# Sequence changes in a minibinder directed at FeoA

The target is the Fe2+ transport system protein FeoA from Eubacteriales.

Target sequence: MSLNKVEKGKYYKIKSVPDMDILKSLGVRENDTVFKKHTYIWGGPTLLEIDSREIAISNAIASSISVEESEVA

Starting binder sequence: NEEEQEKAVKVFPLGGGNFIVDIDLKKAEWKKIVKIWRKRLREMPKGMKRTRRNFKRFIKDYAKLKKEEAARN

Structure prediction before any mutation:
Amino acid sequence: MSLNKVEKGKYYKIKSVPDMDILKSLGVRENDTVFKKHTYIWGGPTLLEIDSREIAISNAIASSISVEESEVA
Amino acid sequence: NEEEQEKAVKVFPLGGGNFIVDIDLKKAEWKKIVKIWRKRLREMPKGMKRTRRNFKRFIKDYAKLKKEEAARN
């Protein structure tokens, strides 16, 4: 499932990410858990919460991140 | 302290209309985050037209989201 298309308000486990060091440095890595807060409807970025941080990722990048639903952060 | 709040907000402009932002919610109020992002938008290279347009739109919509969240309480 692509991160930009999954339901907001749930926790997701990252299954695959593009080879981008910035994503890994921000905690968007395989097997890490994130909370999806929102995706802006104009094809805009996806807003995530990781610990005490919010991270917004543009739609094209978010669409290349694969996730599965997780019950725990 | 504005200096601490500026350090809590990171913006990574990317080509192709993309960007990533990172916010430390423990150190910044959303209204001040928006102010910092507007400063960062002015500093962004003018040649990054799509990224600048998308970031400007995101700033407006993020502020709207935060206002709606505050109103729900």
């Amino acid at each position: 499932m692509s991160l930009n298309k999954v339901e907001k308000g749930k926790y997701y486990k990252i299954k695959s990410v593009p080879d981008m060091d910035i994503l890994k440095s921000l905690g968007v890595r395989e097997n890490d858990t994130v909370f999806k807060k929102h995706t802006y409807i104009w094809g805009g970025p996806t807003l995530l919460e990781i610990d005490s941080r919010e991270i917004a990722i543009s739609n094209a990048i978010a669409s290349s991140i694969s996730v599965e639903e997780s019950e725990v952060a | 302290n504005e200096e601490e709040q500026e350090k809590a907000v990171k913006v990574f402009p990317l080509g192709g209309g993309n960007f990533i932002v990172d916010i430390d919610l423990k150190k910044a109020e959303w209204k001040k985050i928006v102010k910092i992002w507007r400063k960062r938008l002015r500093e962004m290279p003018k040649g990054m037209k799509r990224t600048r347009r998308n970031f400007k739109r995101f700033i407006k919509d993020y502020a709207k989201l935060k206002k709606e969240e505050a109103a729900r309480n």

All structures, and the effects of every sequence change, are inferred from computation rather than measured.

(1) The first candidate changes the binder from L to D at position 65 and from E to K at position 69. It comes out ahead in the prediction and becomes the incumbent, the design on which further changes are made. In the binder's third helix, L65 grazes target H38, Y40 and L47, whereas D65 grazes only Y40, and position 69 gives up a marginal contact with target K37. Binder D61 also loses its hydrogen bond to target W42, and binder K66 its salt bridge to target E54, so the contacts do not explain the gain.

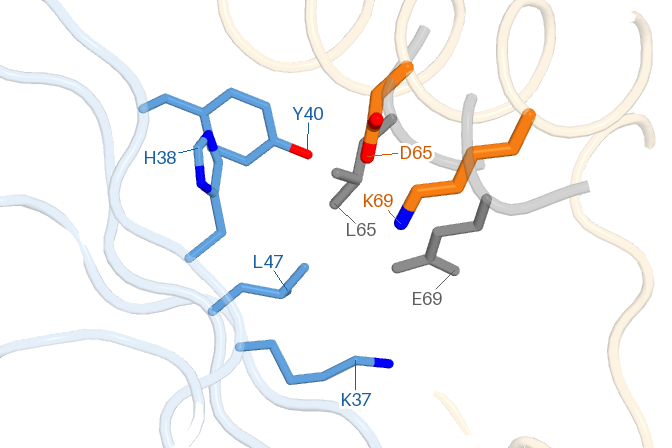
L to D at position 65 and E to K at position 69, with old side chains gray, new ones orange, and target K37, H38, Y40 and L47 blue. Dashes in these pictures mark polar contacts in a single prediction; only those that persist from model to model count as bonds in the text.

(2) With K to M at position 26 and Y to F at position 62, predicted binding is far weaker. In the incumbent, K26 rests against target S52, while Y62 lies on target L47 and hydrogen-bonds to E54. Phenylalanine lacks the hydroxyl for that bond, a plausible cause, but the candidate cannot be placed reliably on the target, so its contacts are unknown.

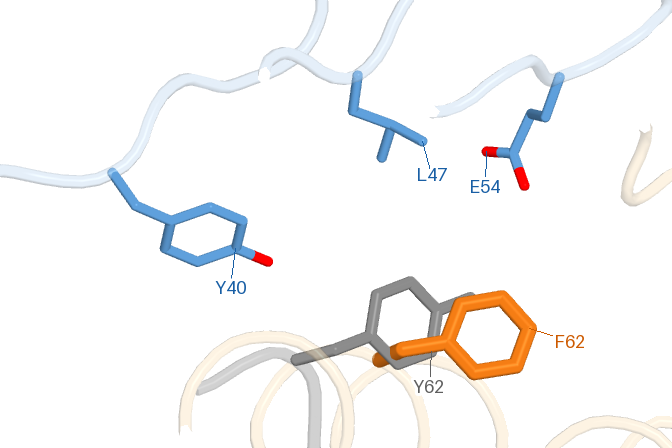
Y to F at position 62, beside target Y40, L47 and E54.

(3) Combining L to K at position 25 with W to L at position 37 is computed to be favorable, and both changes are kept. Loop residue K25 retains the backbone hydrogen bond to target S52 and forms a salt bridge with E49, although it leaves target R53 and sits near the like charge of target K37. Elsewhere, binder D22 and D24 gain contacts with target I55 and R53, and binder K66 recovers its salt bridge. Position 37 has no lasting contact either way, but an indirect contribution remains possible.

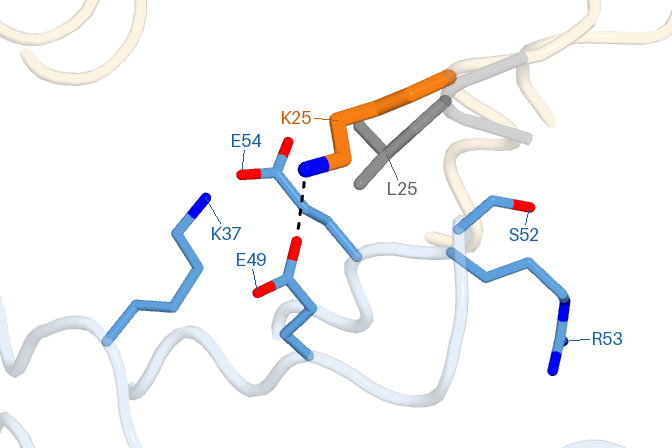
L to K at position 25, among target K37, E49, S52, R53 and E54.

(4) The next candidate, F to L at position 19 with D to E at position 61, comes out behind in the prediction. E61 leans on target Y40 just as D61 does. L19, in the binder's second strand, keeps the backbone hydrogen bonds to target S58 but no longer covers P45. Aromatic rings stack well on proline, making this loss the likelier cause.

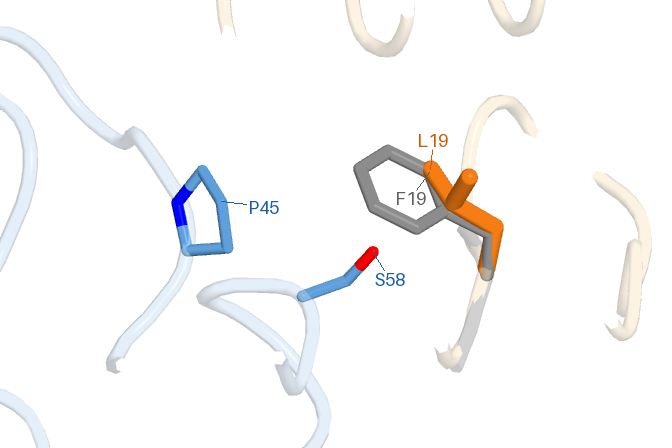
F to L at position 19, with target P45 and S58.

(5) Changing F to W at position 12 and F to T at position 19 is predicted to be harmful. The larger W12 reaches target L26 as well as I22, and T19 adds a hydrogen bond to target S58. These additions apparently cannot offset the lost ring on target P45 and a new approach of binder K10 to the like-charged target R53.

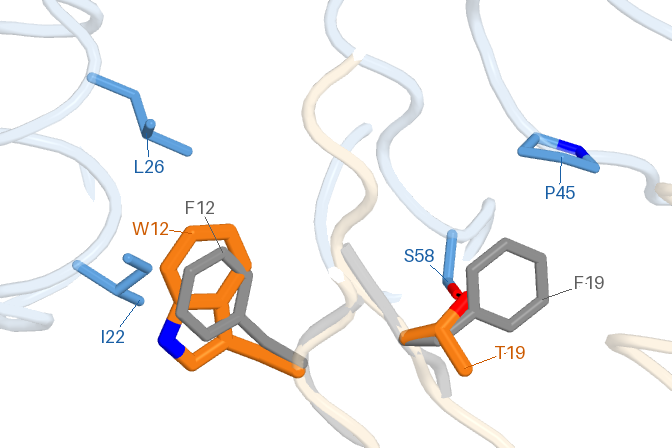
F to W at position 12 and F to T at position 19, near target I22, L26, P45 and S58.

(6) This candidate carries K to R at position 25, K to E at position 26, F to R at position 58 and D to N at position 65. It is expected to be a much weaker binder. F58 fills a hydrophobic patch formed by target Y40, P45 and A56, of which R58 reaches only Y40, and R25 lacks the salt bridge to target E49. Both R58 and N65 hydrogen-bond to target Y40, probably poor compensation for the uncovered patch, though no single change can be blamed.

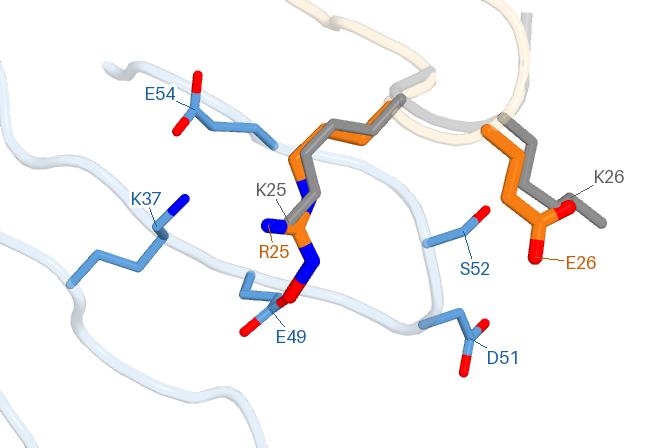
K to R at position 25 and K to E at position 26, with target K37, E49, S52 and E54.

(7) F to M at position 19 together with I to Y at position 23 is computed to be strongly unfavorable. M19 loses target P45 and part of the hydrogen bonding to S58. Y23 forms a hydrogen bond to target E54 while binder Y62 loses its hold on that glutamate, suggesting that the bulky newcomer displaces an existing partner.

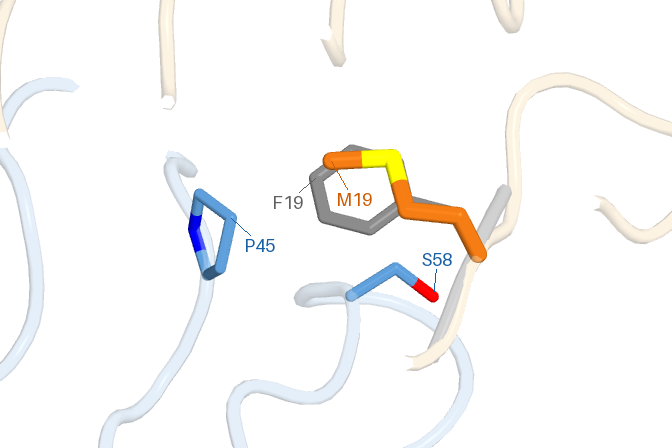
F to M at position 19, beside target P45 and S58.

(8) Predicted binding is weaker after Y to R at position 62 and K to E at position 66. R62 forms a salt bridge with target E54 but abandons L47, and E66 has no persistent contact. The salt bridge thus merely moves from position 66 to 62, while the tyrosine's nonpolar packing disappears, which may account for the decline.

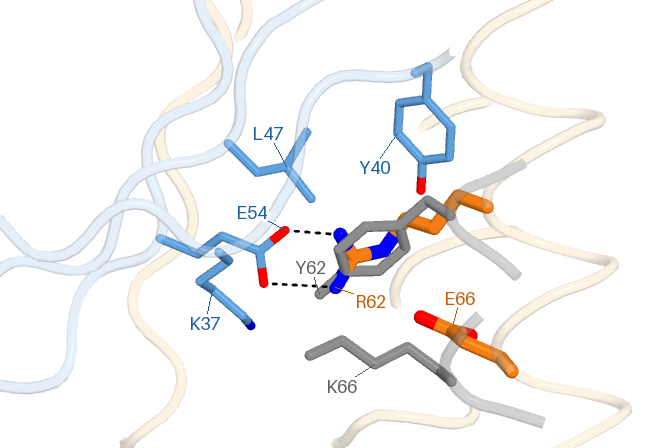
Y to R at position 62 and K to E at position 66, facing target K37, Y40, L47 and E54.

(9) A candidate with F to L at position 19 and F to H at position 58 comes out far behind in the prediction. Neither new side chain meets target P45, and the smaller, more polar H58 also loses target A56, keeping only Y40. The drop exceeds that of candidate 4, which shares L19, suggesting that F58 matters in its own right.

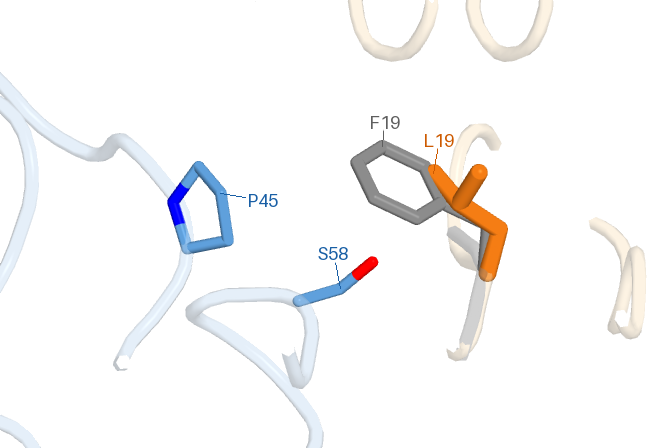
F to L at position 19, shown with target P45 and S58.

(10) R to D at position 57 with F to Y at position 58 is computed to be unfavorable. D57 loses the arginine's glancing contact with target I41 and W42. Y58 still covers target Y40, P45 and A56, but binder I20, V21 and I23 each lose some packing. The added hydroxyl may disturb the fit, or the charge reversal may be responsible.

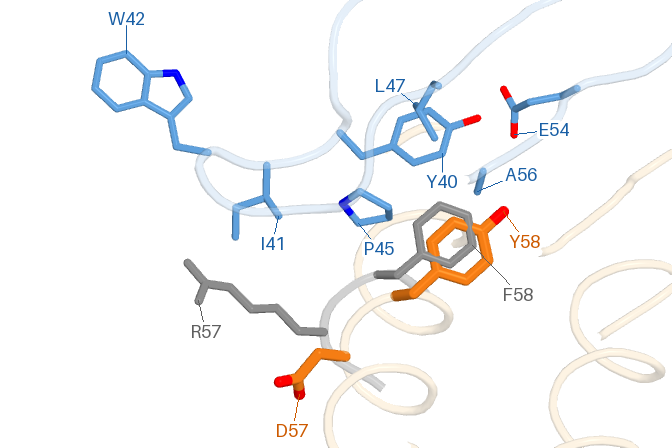
R to D at position 57 and F to Y at position 58, with target Y40, I41, W42, P45 and A56.

(11) K to R at position 26 and R to Q at position 57 yield what is expected to be a weaker binder. R26 sits against target S52 as the lysine does, while Q57 lacks the faint contact with target I41 and W42. Such small differences do not readily explain the result, although this candidate and the previous one both remove binder R57.

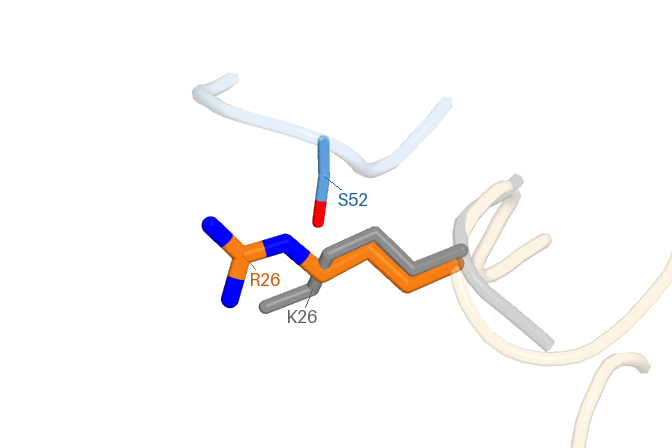
K to R at position 26, next to target S52.

(12) The next changes are Q to E at position 5, G to K at position 16, K to R at position 26 and E to S at position 29. Predicted binding is stronger, and all four pass into the incumbent. Only R26 engages the target, now adding a hydrogen bond to S52. Binder D65 gains a hydrogen bond to target Y40, and binder I20 trades target I22 and I61 for I57. The new bonds may help, but R26 also appears in candidate 11 and cannot take sole credit.

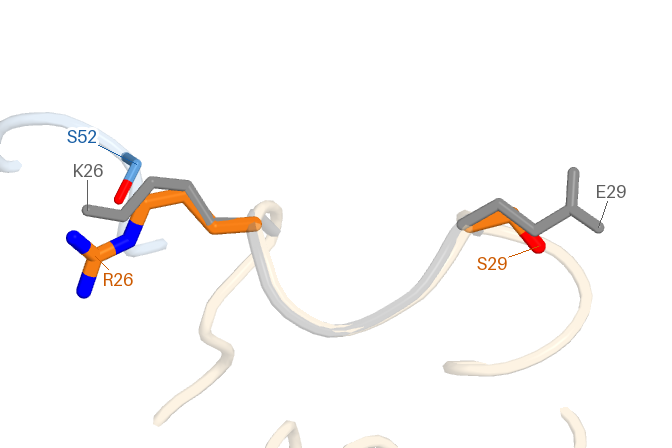
K to R at position 26 and E to S at position 29, with target S52.

(13) Changing I to L at position 23 and D to L at position 24 is predicted to be very harmful. L23 preserves the contacts with target E54, but L24 loses target R53, whose positive charge suits an aspartate. Neighboring binder K25 loses its backbone hydrogen bond to target S52 and its packing on S52 and E54, as though the end of the strand were peeling away.

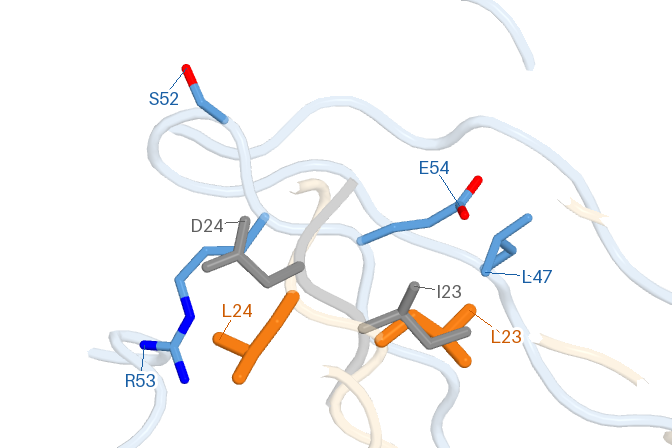
I to L at position 23 and D to L at position 24, along target L47, S52, R53 and E54.

(14) With N to F at position 18 and K to R at position 25, the candidate comes out behind in the prediction. F18 stays on target S58 but exchanges I61 for A60. R25 moves the salt bridge from target E49 to E54 and stops packing against S52. Binder Y62 also leaves target L47, and binder D65 loses its bond to target Y40, so the cost may lie partly in the third helix.

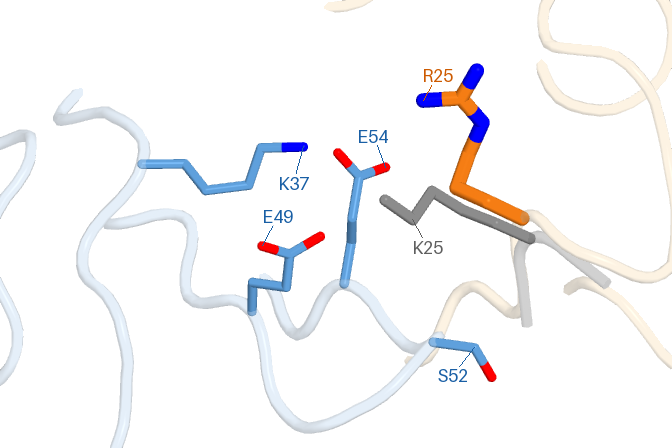
K to R at position 25, among target K37, E49, S52 and E54.

(15) F to Y at position 19 plus I to T at position 20 is computed to be unfavorable. Y19 keeps a ring on target P45 and the backbone bonds to S58. T20 touches target L26 in place of L23 and I57. A small polar residue probably suits this hydrophobic surface poorly, although the two changes are not separated.

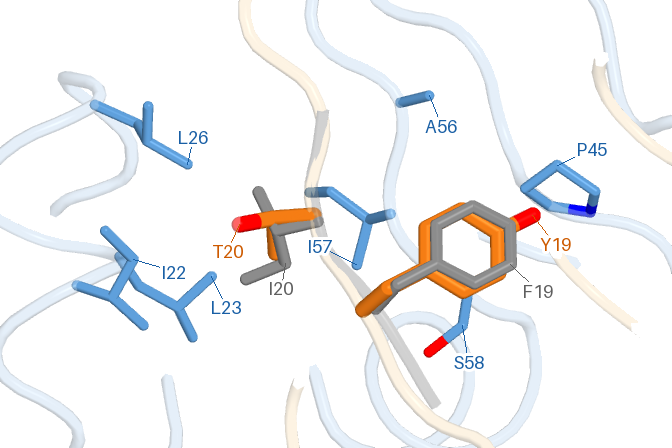
F to Y at position 19 and I to T at position 20, with target L23, L26, P45, I57 and S58.

(16) Reverting E to Q at position 5 and K to L at position 25 is predicted to be harmless but no help, so the incumbent stays. L25 keeps the backbone bond to target S52 and the packing on S52 and E54. It gives up both the attraction to target E49 and the repulsion from target K37, which may cancel. The E49 salt bridge is therefore a doubtful explanation for the gain in candidate 3.

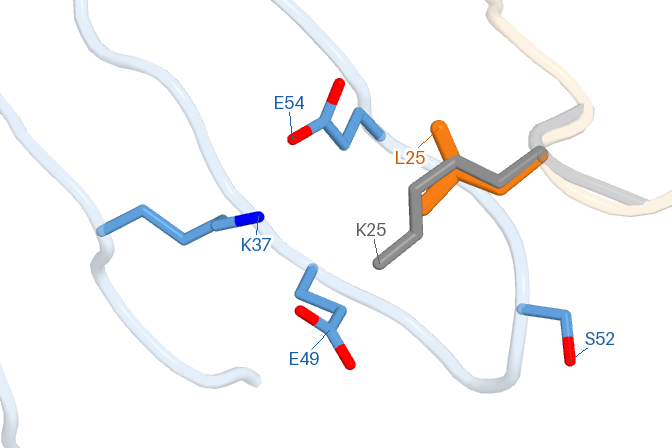
K to L at position 25, near target K37, E49, S52 and E54.

(17) L to H at position 14 and N to H at position 18 make predicted binding weaker. L14 brushes target M20 and I61, whereas H14 brushes only M20, and H18 exchanges target S58 for A60 while keeping I61. Binder I20, Y62 and D65 lose contacts as well. As in candidate 14, a ring at position 18 may shift the binder's seating.

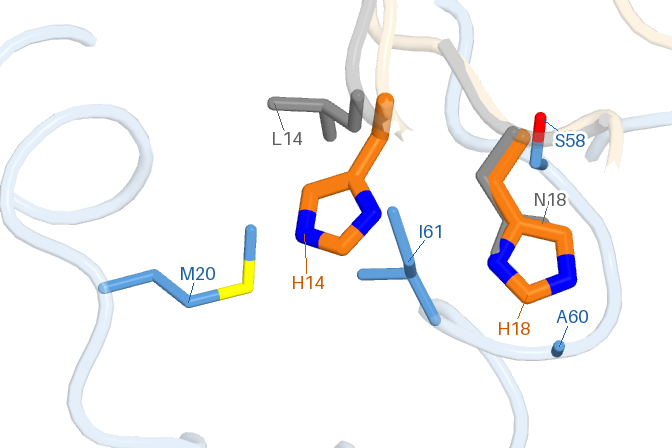
L to H at position 14 and N to H at position 18, with target M20, S58, A60 and I61.

The best design overall is candidate 12, which accumulates the changes of candidates 1, 3 and 12. Its interface is modelled with confidence, and its predicted binding is far stronger than that of the starting design.

Final binder sequence: NEEEEEKAVKVFPLGKGNFIVDIDKRKASWKKIVKILRKRLREMPKGMKRTRRNFKRFIKDYAKDKKEKAARN

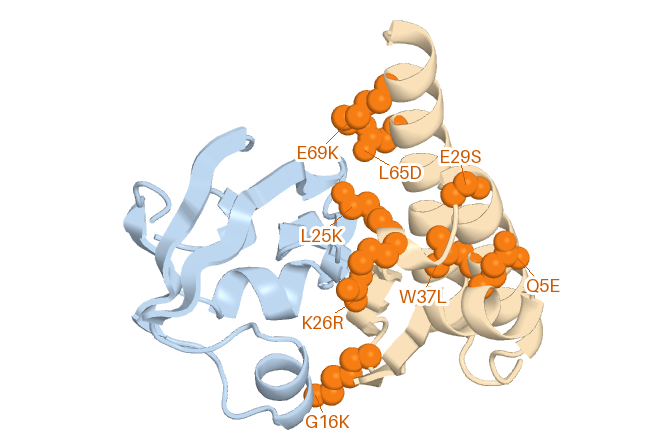
The final complex, with the target pale blue, the binder pale orange, and side chains that differ from the start as orange spheres.

The predictions favor a binder whose residues 19, 21, 23 and 25 pair through the backbone with target S58, A56, E54 and S52. Around this pairing they favor phenylalanines at binder positions 19 and 58 over the target's Y40, P45 and A56 patch, isoleucine at position 20 against target L23 and I57, and compact branched residues at 21 and 23. The preferred polar partners are aspartates at 22 and 24 beside target R53, tyrosine at 62 and lysine at 66 for target E54, and aspartate at 65 near target Y40. Binder position 25 accepts lysine or leucine, arginine at 26 can bond to target S52, and binder R57 appears worth keeping despite its sparse contact.

The predictions disfavor nonaromatic residues at binder position 19, polar ones at 20 or 58, rings at 18 or 23, leucine at 24, arginine at 25, and loss of the tyrosine at 62. Because every candidate carries several changes, each of these preferences remains an inference.